# Shaping a minibinder against a DUF1492 protein

The target is the DUF1492 domain-containing protein from Lachnotalea glycerini.

Target sequence: MRSKHHMSSTHTRRKAKAEAALKGVIMRSGSRKRVNEMTKEELSQIYYLNREIIMWQKELSKLESKSLIKGQDFTGMPFIPGISDKTANAAIEKAEIQAIIQGKLTEIQVQRKRIMEYINDVDDSLTRQIIYLRNVSCMKWREVADTIGGNNTEDSVKQAYKRFFEKQSKLSHMSRSRVLI

Starting binder: QKSREEIIELLTKFRQAMRKLPRKMQKKLKENDDDDDDDDDIDKIMKKYLKKTKKIRKSFRKKVKKLL

A model of the two together, with the target as the first chain:
């Protein structure tokens, strides 16, 4: 942390990390190579996976918070006795949540390289920024607009995103675009 | 020995159920004219997702607890 701000929250850290990585995306020139196509549905799956991971991490934190030391450590001699219902339930629930998180992390790891290559091949710089901030950084639309800045609003970035994919769907069977004259 | 194998089977079934649920819910979002890009709609779906896991998780916990 190079900043003196209150950057203790997970949400704030994600924003700072996304802003630094966005700089790298902006500086990369567009590629002229054909790349694997990604559908909006595939990109949305990455967004949803990130949302799920964040949600389950919060649930794990809640569980760990509630597993308070009831004020004291009674002997410091735990071993493997019969576990009480509360202790067994908490341990099993923690293991459930950890298993869910691990499975989703494995799932998303496969997709990261592919989505970054796709983003790098998008010609329009604004569209590259929107897709990265939305689908990779898992930002809400207001956060995407705030991070890009300029005259962008929540509605403008959302509409630009939707229009890009609507065009991509139509152009998959047709000649390209409006560089006509 | 047997309990170990039964726990592994339970964990496998649990992971499968937890993997399939979000895909079904995302598909329903698109089919019901909900805007799959609207943050409020997505937040509602994420809340429903969490609630729908309760039955799966409760069943899993009960079965594992019997083996301990």
């Amino acid at each position: 942390m190079r900043s003196k701000h209150h950057m203790s929250s997970t949400h704030t850290r994600r924003k700072a990390k996304a802003e630094a990585a966005l700089k790298g995306v902006i500086m990369r020139s567009g590629s002229r190579k054909r790349v694997n196509e990604m559908t909006k549905e595939e990109l949305s799956q990455i967004y949803y996976l990130n949302r799920e991971i964040i949600m389950w991490q919060k649930e794990l934190s809640k569980l760990e918070s509630k597993s308070l030391i009831k004020g004291q450590d009674f002997t410091g001699m735990p071993f493997i006795p019969g576990i009480s219902d509360k202790t067994a339930n908490a341990a099993i629930e923690k293991a459930e949540i950890q298993a869910i998180i691990q499975g989703k992390l494995t799932e998303i790891q496969v997709q990261r390289k592919r989505i970054m290559e796709y983003i790098n091949d998008v010609d329009d710089s604004l569209t590259r920024q929107i897709i990265y901030l939305r689908n990779v950084s898992c930002m809400k639309w207001r956060e995407v607009a705030d991070t890009i800045g300029g005259n962008n609003t929540e509605d403008s970035v959302k509409q630009a995103y939707k229009r890009f994919f609507e065009k991509q769907s139509k152009l998959s069977h047709m000649s390209r675009s409006r560089v006509l004259i | 020995q047997k309990s170990r194998e039964e726990i592994i089977e339970l964990l496998t079934k649990f992971r499968q159920a937890m993997r399939k649920l979000p895909r079904k819910m995302q598909k329903k979002l698109k089919e019901n004219d909900d805007d799959d890009d609207d943050d409020d709609d997505i937040d509602k779906i994420m809340k429903k997702y969490l609630k729908k896991t309760k039955k799966i998780r409760k069943s899993f916990r009960k079965k594992v607890k019997k083996l301990l």

All structures and outcomes here are computed rather than measured, so real binding may differ.

## The central helical face

Problem: Binder L50, in helix 2, rests against target M55, W56 and E59. What does L50->V do?

Solution: Predicted binding is improved, and this mutant becomes the parent, the design that receives subsequent swaps. Valine keeps target W56 and E59 but leaves M55. The binder shifts, pairing its Q26 with target Q45 and its D33 with target K40, so the gain may come from reseating.

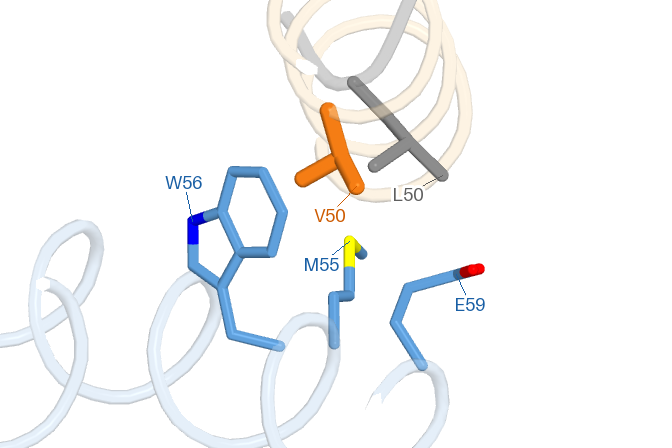
L50->V, with the old side chain gray, the new one orange and target M55, W56 and E59 blue. Only one of the repeated predictions is pictured each time, with dashes for its possible hydrogen bonds; the text follows the consensus of the predictions, so the two can differ.

Problem: Binder D43 forms salt bridges with target R51 and K140, while binder M46 lies among target Y48, R51, E52 and M55. What follows from D43->E with M46->F?

Solution: Computed binding goes down sharply, and the model cannot place the binder reliably. Either larger side chain may overcrowd this patch.

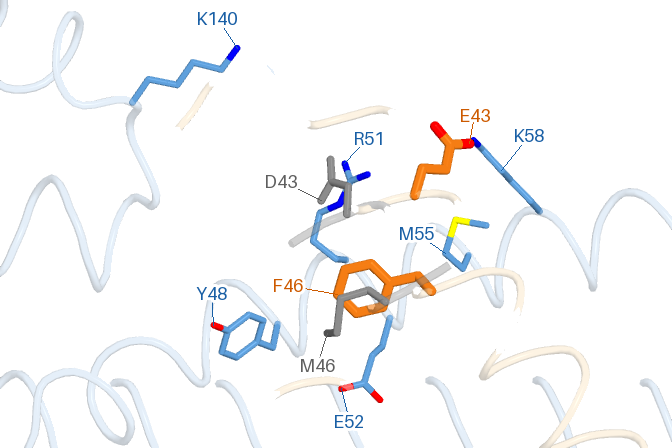
D43->E and M46->F beside target Y48, R51, E52, M55 and K140.

Problem: Binder V50 touches target W56 and E59, and binder R57 grazes target E96 and I100. How does V50->Y with R57->N fare?

Solution: The predicted loss is large, with no dependable pose. Tyrosine may be too bulky here, though the asparagine could also be responsible.

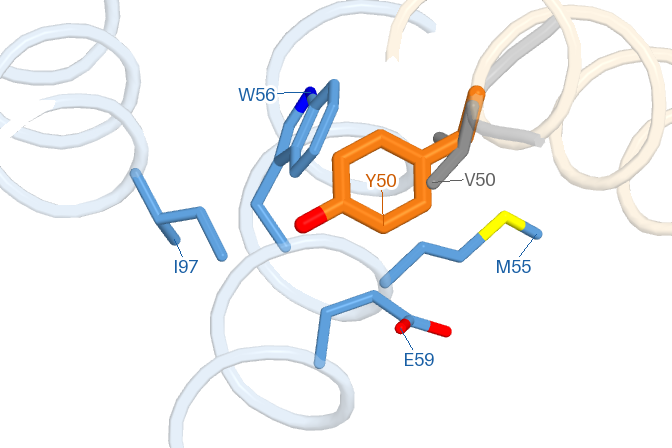
V50->Y, overlaid on the parent's pose, near target M55, W56 and E59.

## Helix 1 and the neighbouring core

Problem: Binder D33, at the end of helix 1, forms a salt bridge with target K40. What does D33->R do?

Solution: It is predicted to impair binding. In a shifted pose, arginine meets target Y47 and R134, and binder D39 loses its salt bridge to that same R134. Bringing two positive charges together probably contributes.

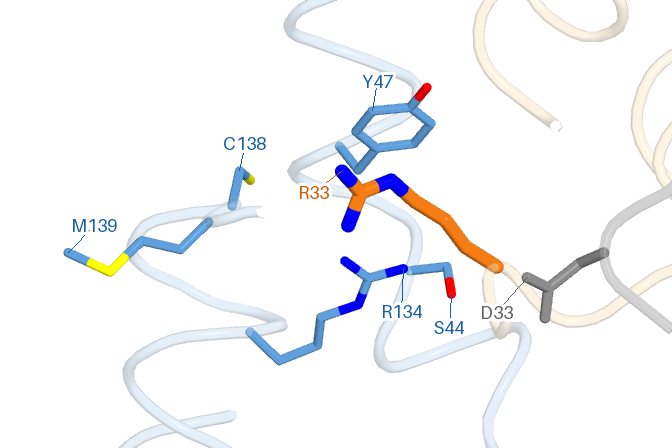
D33->R near target S44, Y47 and R134, with the parent overlaid on the new pose.

Problem: Binder L29 leans on target Y48, and binder R57 skims target E96 and I100. What about L29->Y with R57->G?

Solution: This mutant is much less likely to bind, by the model. Tyrosine still reaches target Y48 and glycine has no lasting partner, while the binder shifts and loses contacts with target W141 and K158. Glycine may loosen helix 2, but neither swap is tested alone.

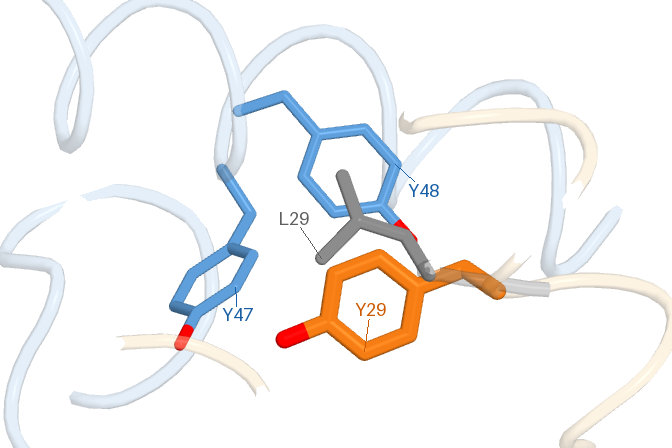
L29->Y beside target Y47 and Y48.

Problem: Binder V50 sits against target W56 and E59. Does V50->I matter?

Solution: Predicted binding is essentially unchanged, so valine stays. Isoleucine touches target M55 as leucine does, yet matches valine's result. Branching close to the backbone, which valine and isoleucine share, may matter more than that contact.

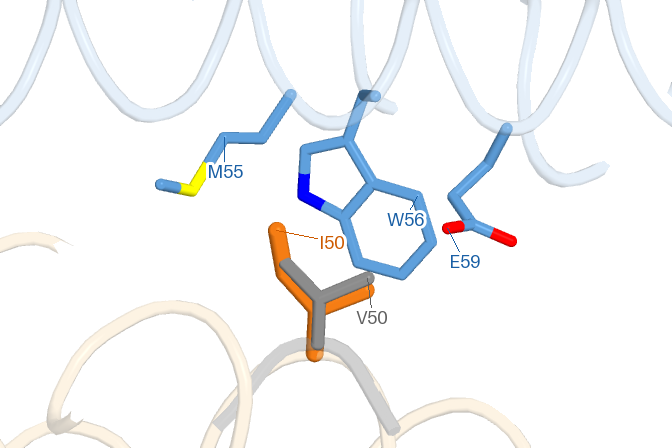
V50->I against target M55, W56 and E59.

Problem: Binder D39 pairs with target R134 and hydrogen-bonds to the backbone of target W141. Binder I42 touches target Y47 and Y48, and binder R61 pairs with target E96. What do D39->E, I42->F and R61->Q do together?

Solution: Predicted binding is greatly reduced, and no trustworthy pose emerges. Enlarging two fitted side chains or removing a charge could each explain it.

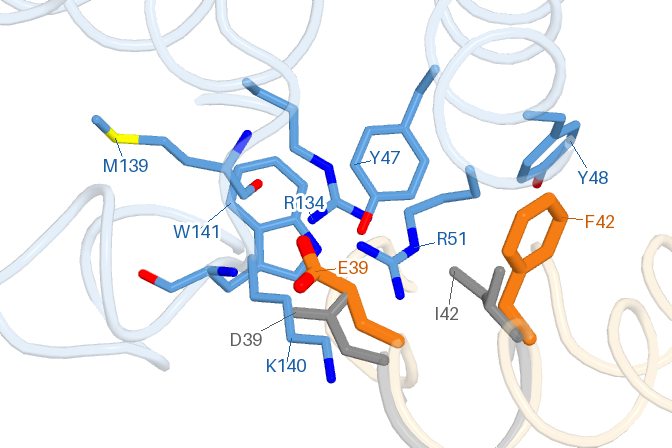
D39->E and I42->F, overlaid on the parent's pose, near target Y47, Y48, R134 and W141.

Problem: Binder T12, in helix 1, has no regular target partner, while binder D33 pairs with target K40. What comes of T12->I with D33->L?

Solution: Computed binding goes up, and both swaps enter the parent. Leucine lies across target K40, E41 and S44, and binder D37 gains a backbone hydrogen bond to target W141. Since binder I12 makes no lasting contact, leucine's packing is the likelier cause, though it is not isolated.

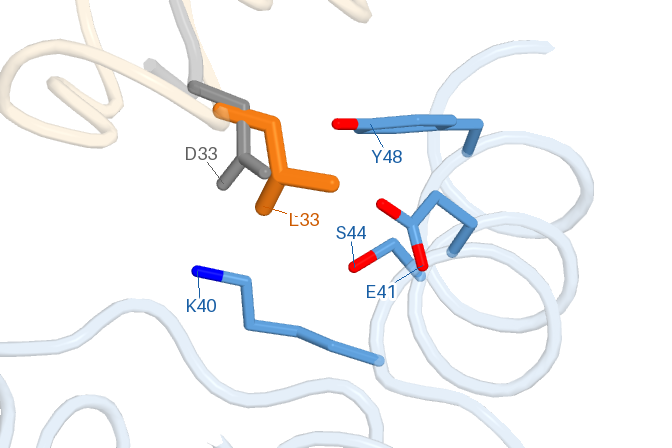
D33->L among target K40, E41, S44 and Y48.

## The far end of helix 2

Problem: Binder P22 and K62 lack steady target partners, and binder R57 only brushes target E96 and I100. How do P22->Y, R57->Y and K62->S fare?

Solution: They bring a predicted gain, and all three are carried forward. Binder Y57 settles against target E96 and I100, binder Y22 grazes target Q45, and binder S62 stays free. The ring at 57 plausibly covers its patch better than flexible arginine, although the other swaps may contribute.

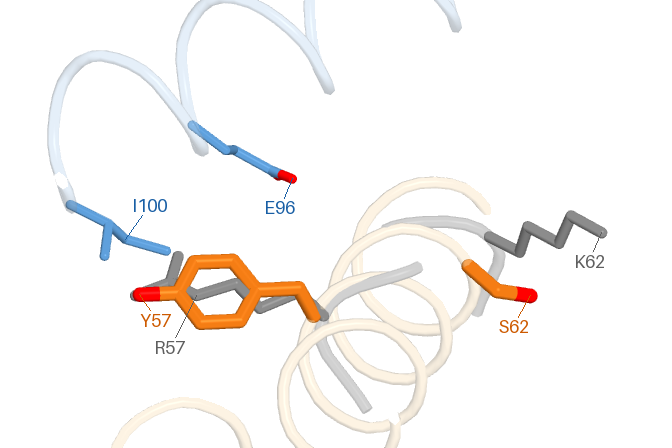
R57->Y and K62->S, shown with target E96 and I100.

Problem: Binder Q26, in helix 1, hydrogen-bonds to target Q45, and binder T53 touches target W56. What happens with Q26->S and T53->A?

Solution: Computed binding goes down steeply. The pose moves, serine scarcely reaches target E41, alanine meets target M55, and binder Y57 leaves target E96. The original side chains may help keep the helices aligned on the target.

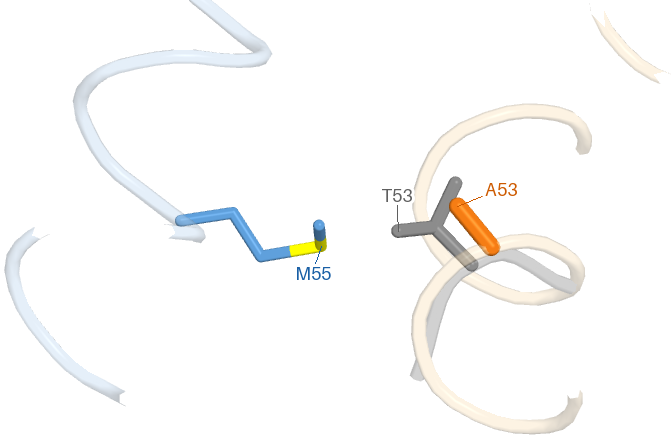
T53->A beside target M55, with the parent overlaid on the new pose.

Problem: Binder L29 touches target Y48, binder Y57 covers target E96 and I100, and binder R61 forms a salt bridge with target E96. What do L29->Y, Y57->F and R61->Q do?

Solution: A large predicted loss follows. Binder Y29 adds hydrogen bonds to target Y48 and E52, and phenylalanine keeps both neighbours, but glutamine retains only target I92. The missing salt bridge is one suspect. So is L29->Y, now present in two heavily impaired mutants.

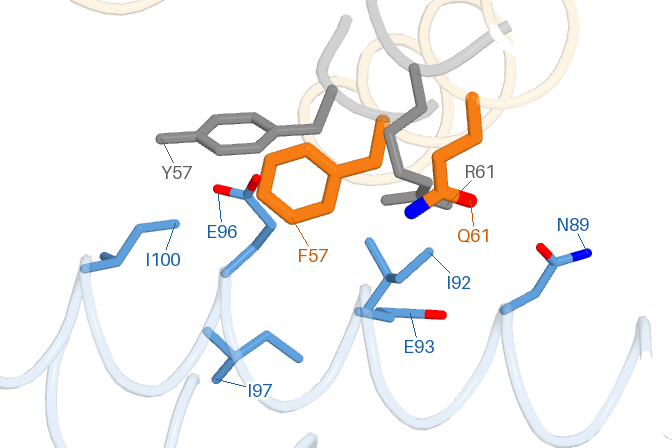
Y57->F and R61->Q near target I92, E96 and I100.

## The acidic loop and adjoining helices

Problem: Binder D37, in the loop, hydrogen-bonds to target W141, and binder M46 contacts target Y48, E52 and M55. What is the effect of D37->G with M46->I?

Solution: Predicted binding stays about level, and the parent is kept. Isoleucine holds the same neighbours, while glycine leaves target W141 and skims K158. A new salt bridge from binder D36 to target K162 may compensate.

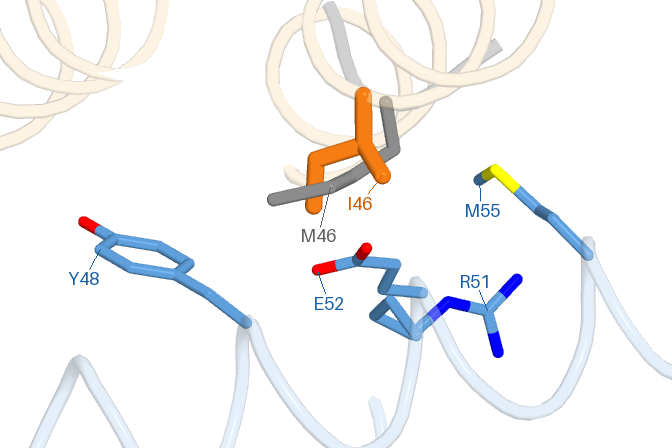
M46->I among target Y48, R51, E52 and M55.

Problem: Binder D39, at the start of helix 2, engages target R134, K140 and W141, close to negatively charged target E154. How does D39->Y fare?

Solution: This swap alone is predicted to impair binding severely, leaving the pose uncertain. The site probably needs a small carboxylate that supplies both the salt bridge and the hydrogen bond, which a bulky neutral ring cannot do.

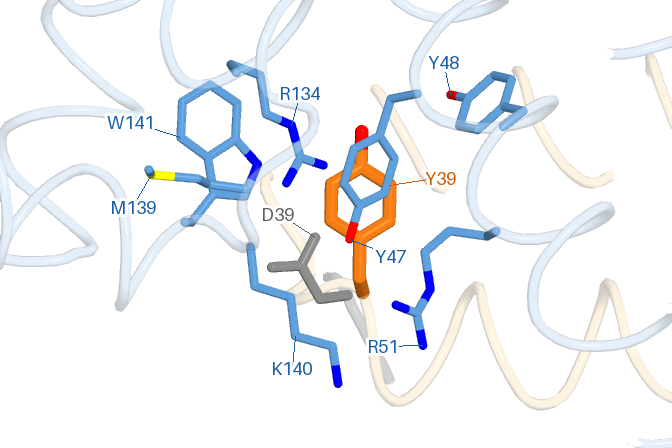
D39->Y, overlaid on the parent's pose, near target R134, K140 and W141.

Problem: Binder R4 and F60 make no consistent target contact, while binder M46 meets target Y48, E52 and M55. What about R4->E, M46->I and F60->Y?

Solution: Computed binding hardly moves, and the swaps are not kept. Binder E4 and Y60 find no partners, and isoleucine again preserves the contacts, suggesting that either aliphatic side chain fits.

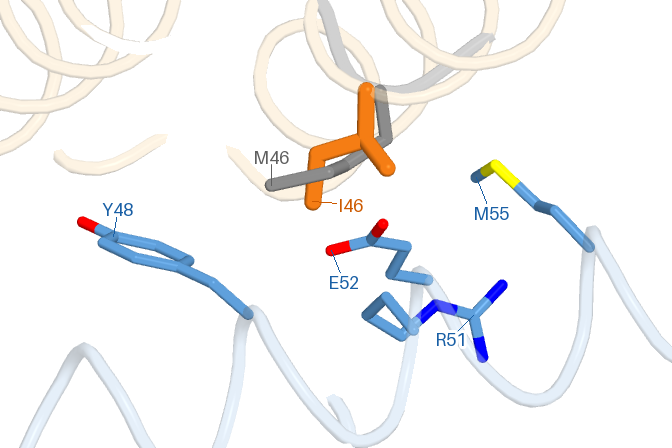
M46->I facing target Y48, R51, E52 and M55.

Problem: Binder Q26 hydrogen-bonds to target Q45, and binder V50 rests on target W56. What do Q26->N and V50->H do?

Solution: The mutant is less likely to bind, by the model. Asparagine loses the hydrogen bond, presumably for lack of reach. Histidine touches target M55 and W56 and hydrogen-bonds to E59, but binder D43, K47 and Y49 lose contacts, possibly displaced by the ring. Either swap could account for the loss.

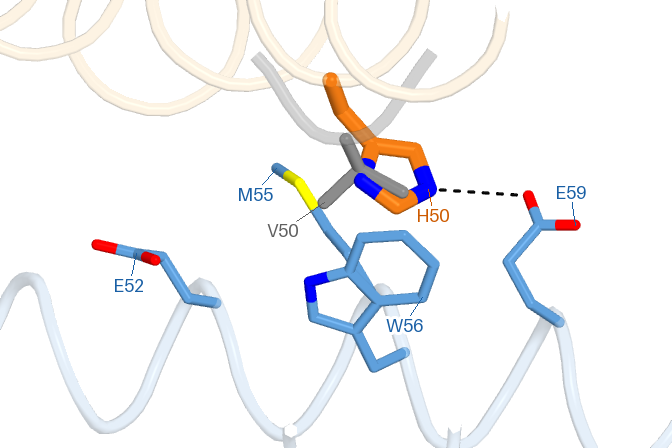
V50->H beside target E52, M55, W56 and E59.

Problem: Binder D36 makes a backbone hydrogen bond with target K158, binder I42 touches target Y47 and Y48, and binder R61 meets target I92 and E96. What results from D36->A, I42->L and R61->K?

Solution: Predicted binding is strongly reduced. Alanine has no steady partner, leucine keeps only target Y47, and lysine preserves the salt bridge to target E96 but leaves I92. Binder L33 and D37 also lose contacts, so several small disruptions may add up.

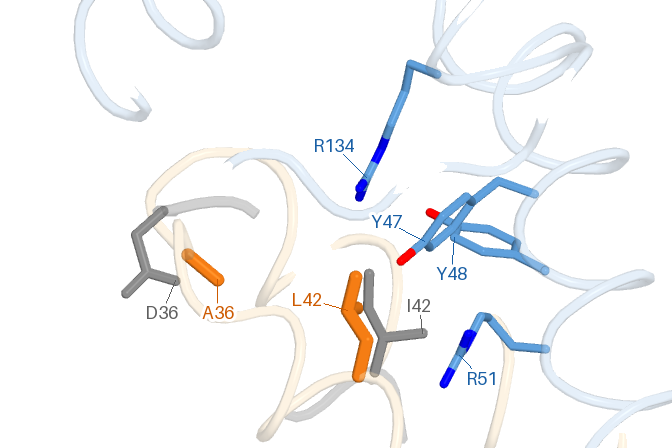
D36->A and I42->L, shown with target Y47, Y48, R51 and R134.

## The whole interface

The best design carries T12->I, P22->Y, D33->L, L50->V, R57->Y and K62->S. It is far more likely to bind than the start, by the model, and its interface is confidently predicted.

Final binder: QKSREEIIELLIKFRQAMRKLYRKMQKKLKENLDDDDDDDDIDKIMKKYVKKTKKIYKSFRSKVKKLL

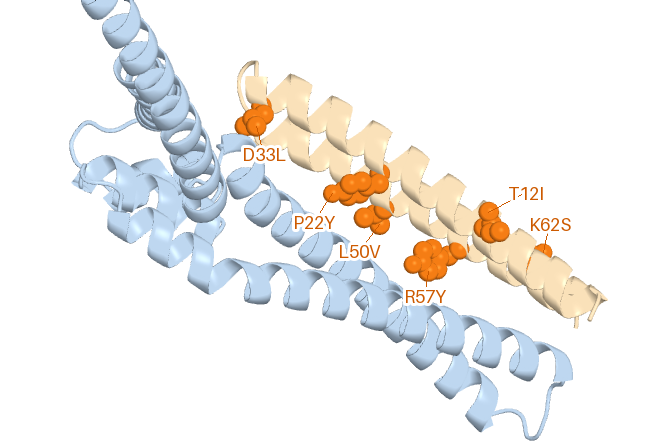
The final complex, with the target pale blue, the binder pale orange and the changed side chains as orange spheres.

The predictions favor aspartate at binder position 39, facing target R134 and W141. Along the central face, they favor aliphatic side chains: valine or isoleucine at binder 50 against target W56, methionine or isoleucine at binder 46, and probably leucine at binder 33. Tyrosine at binder 57 appears to suit target E96 and I100.

Combined swaps suggest, less firmly, keeping binder L29 and I42 against target Y48, binder Q26 and T53 against target Q45 and W56, and the salt bridges of binder D43 and R61. The predictions disfavor arginine at binder 33 and tyrosine at 39, and every mutant with a ring at binder 29, 42, 46 or 50 shows a predicted loss, though always alongside other swaps.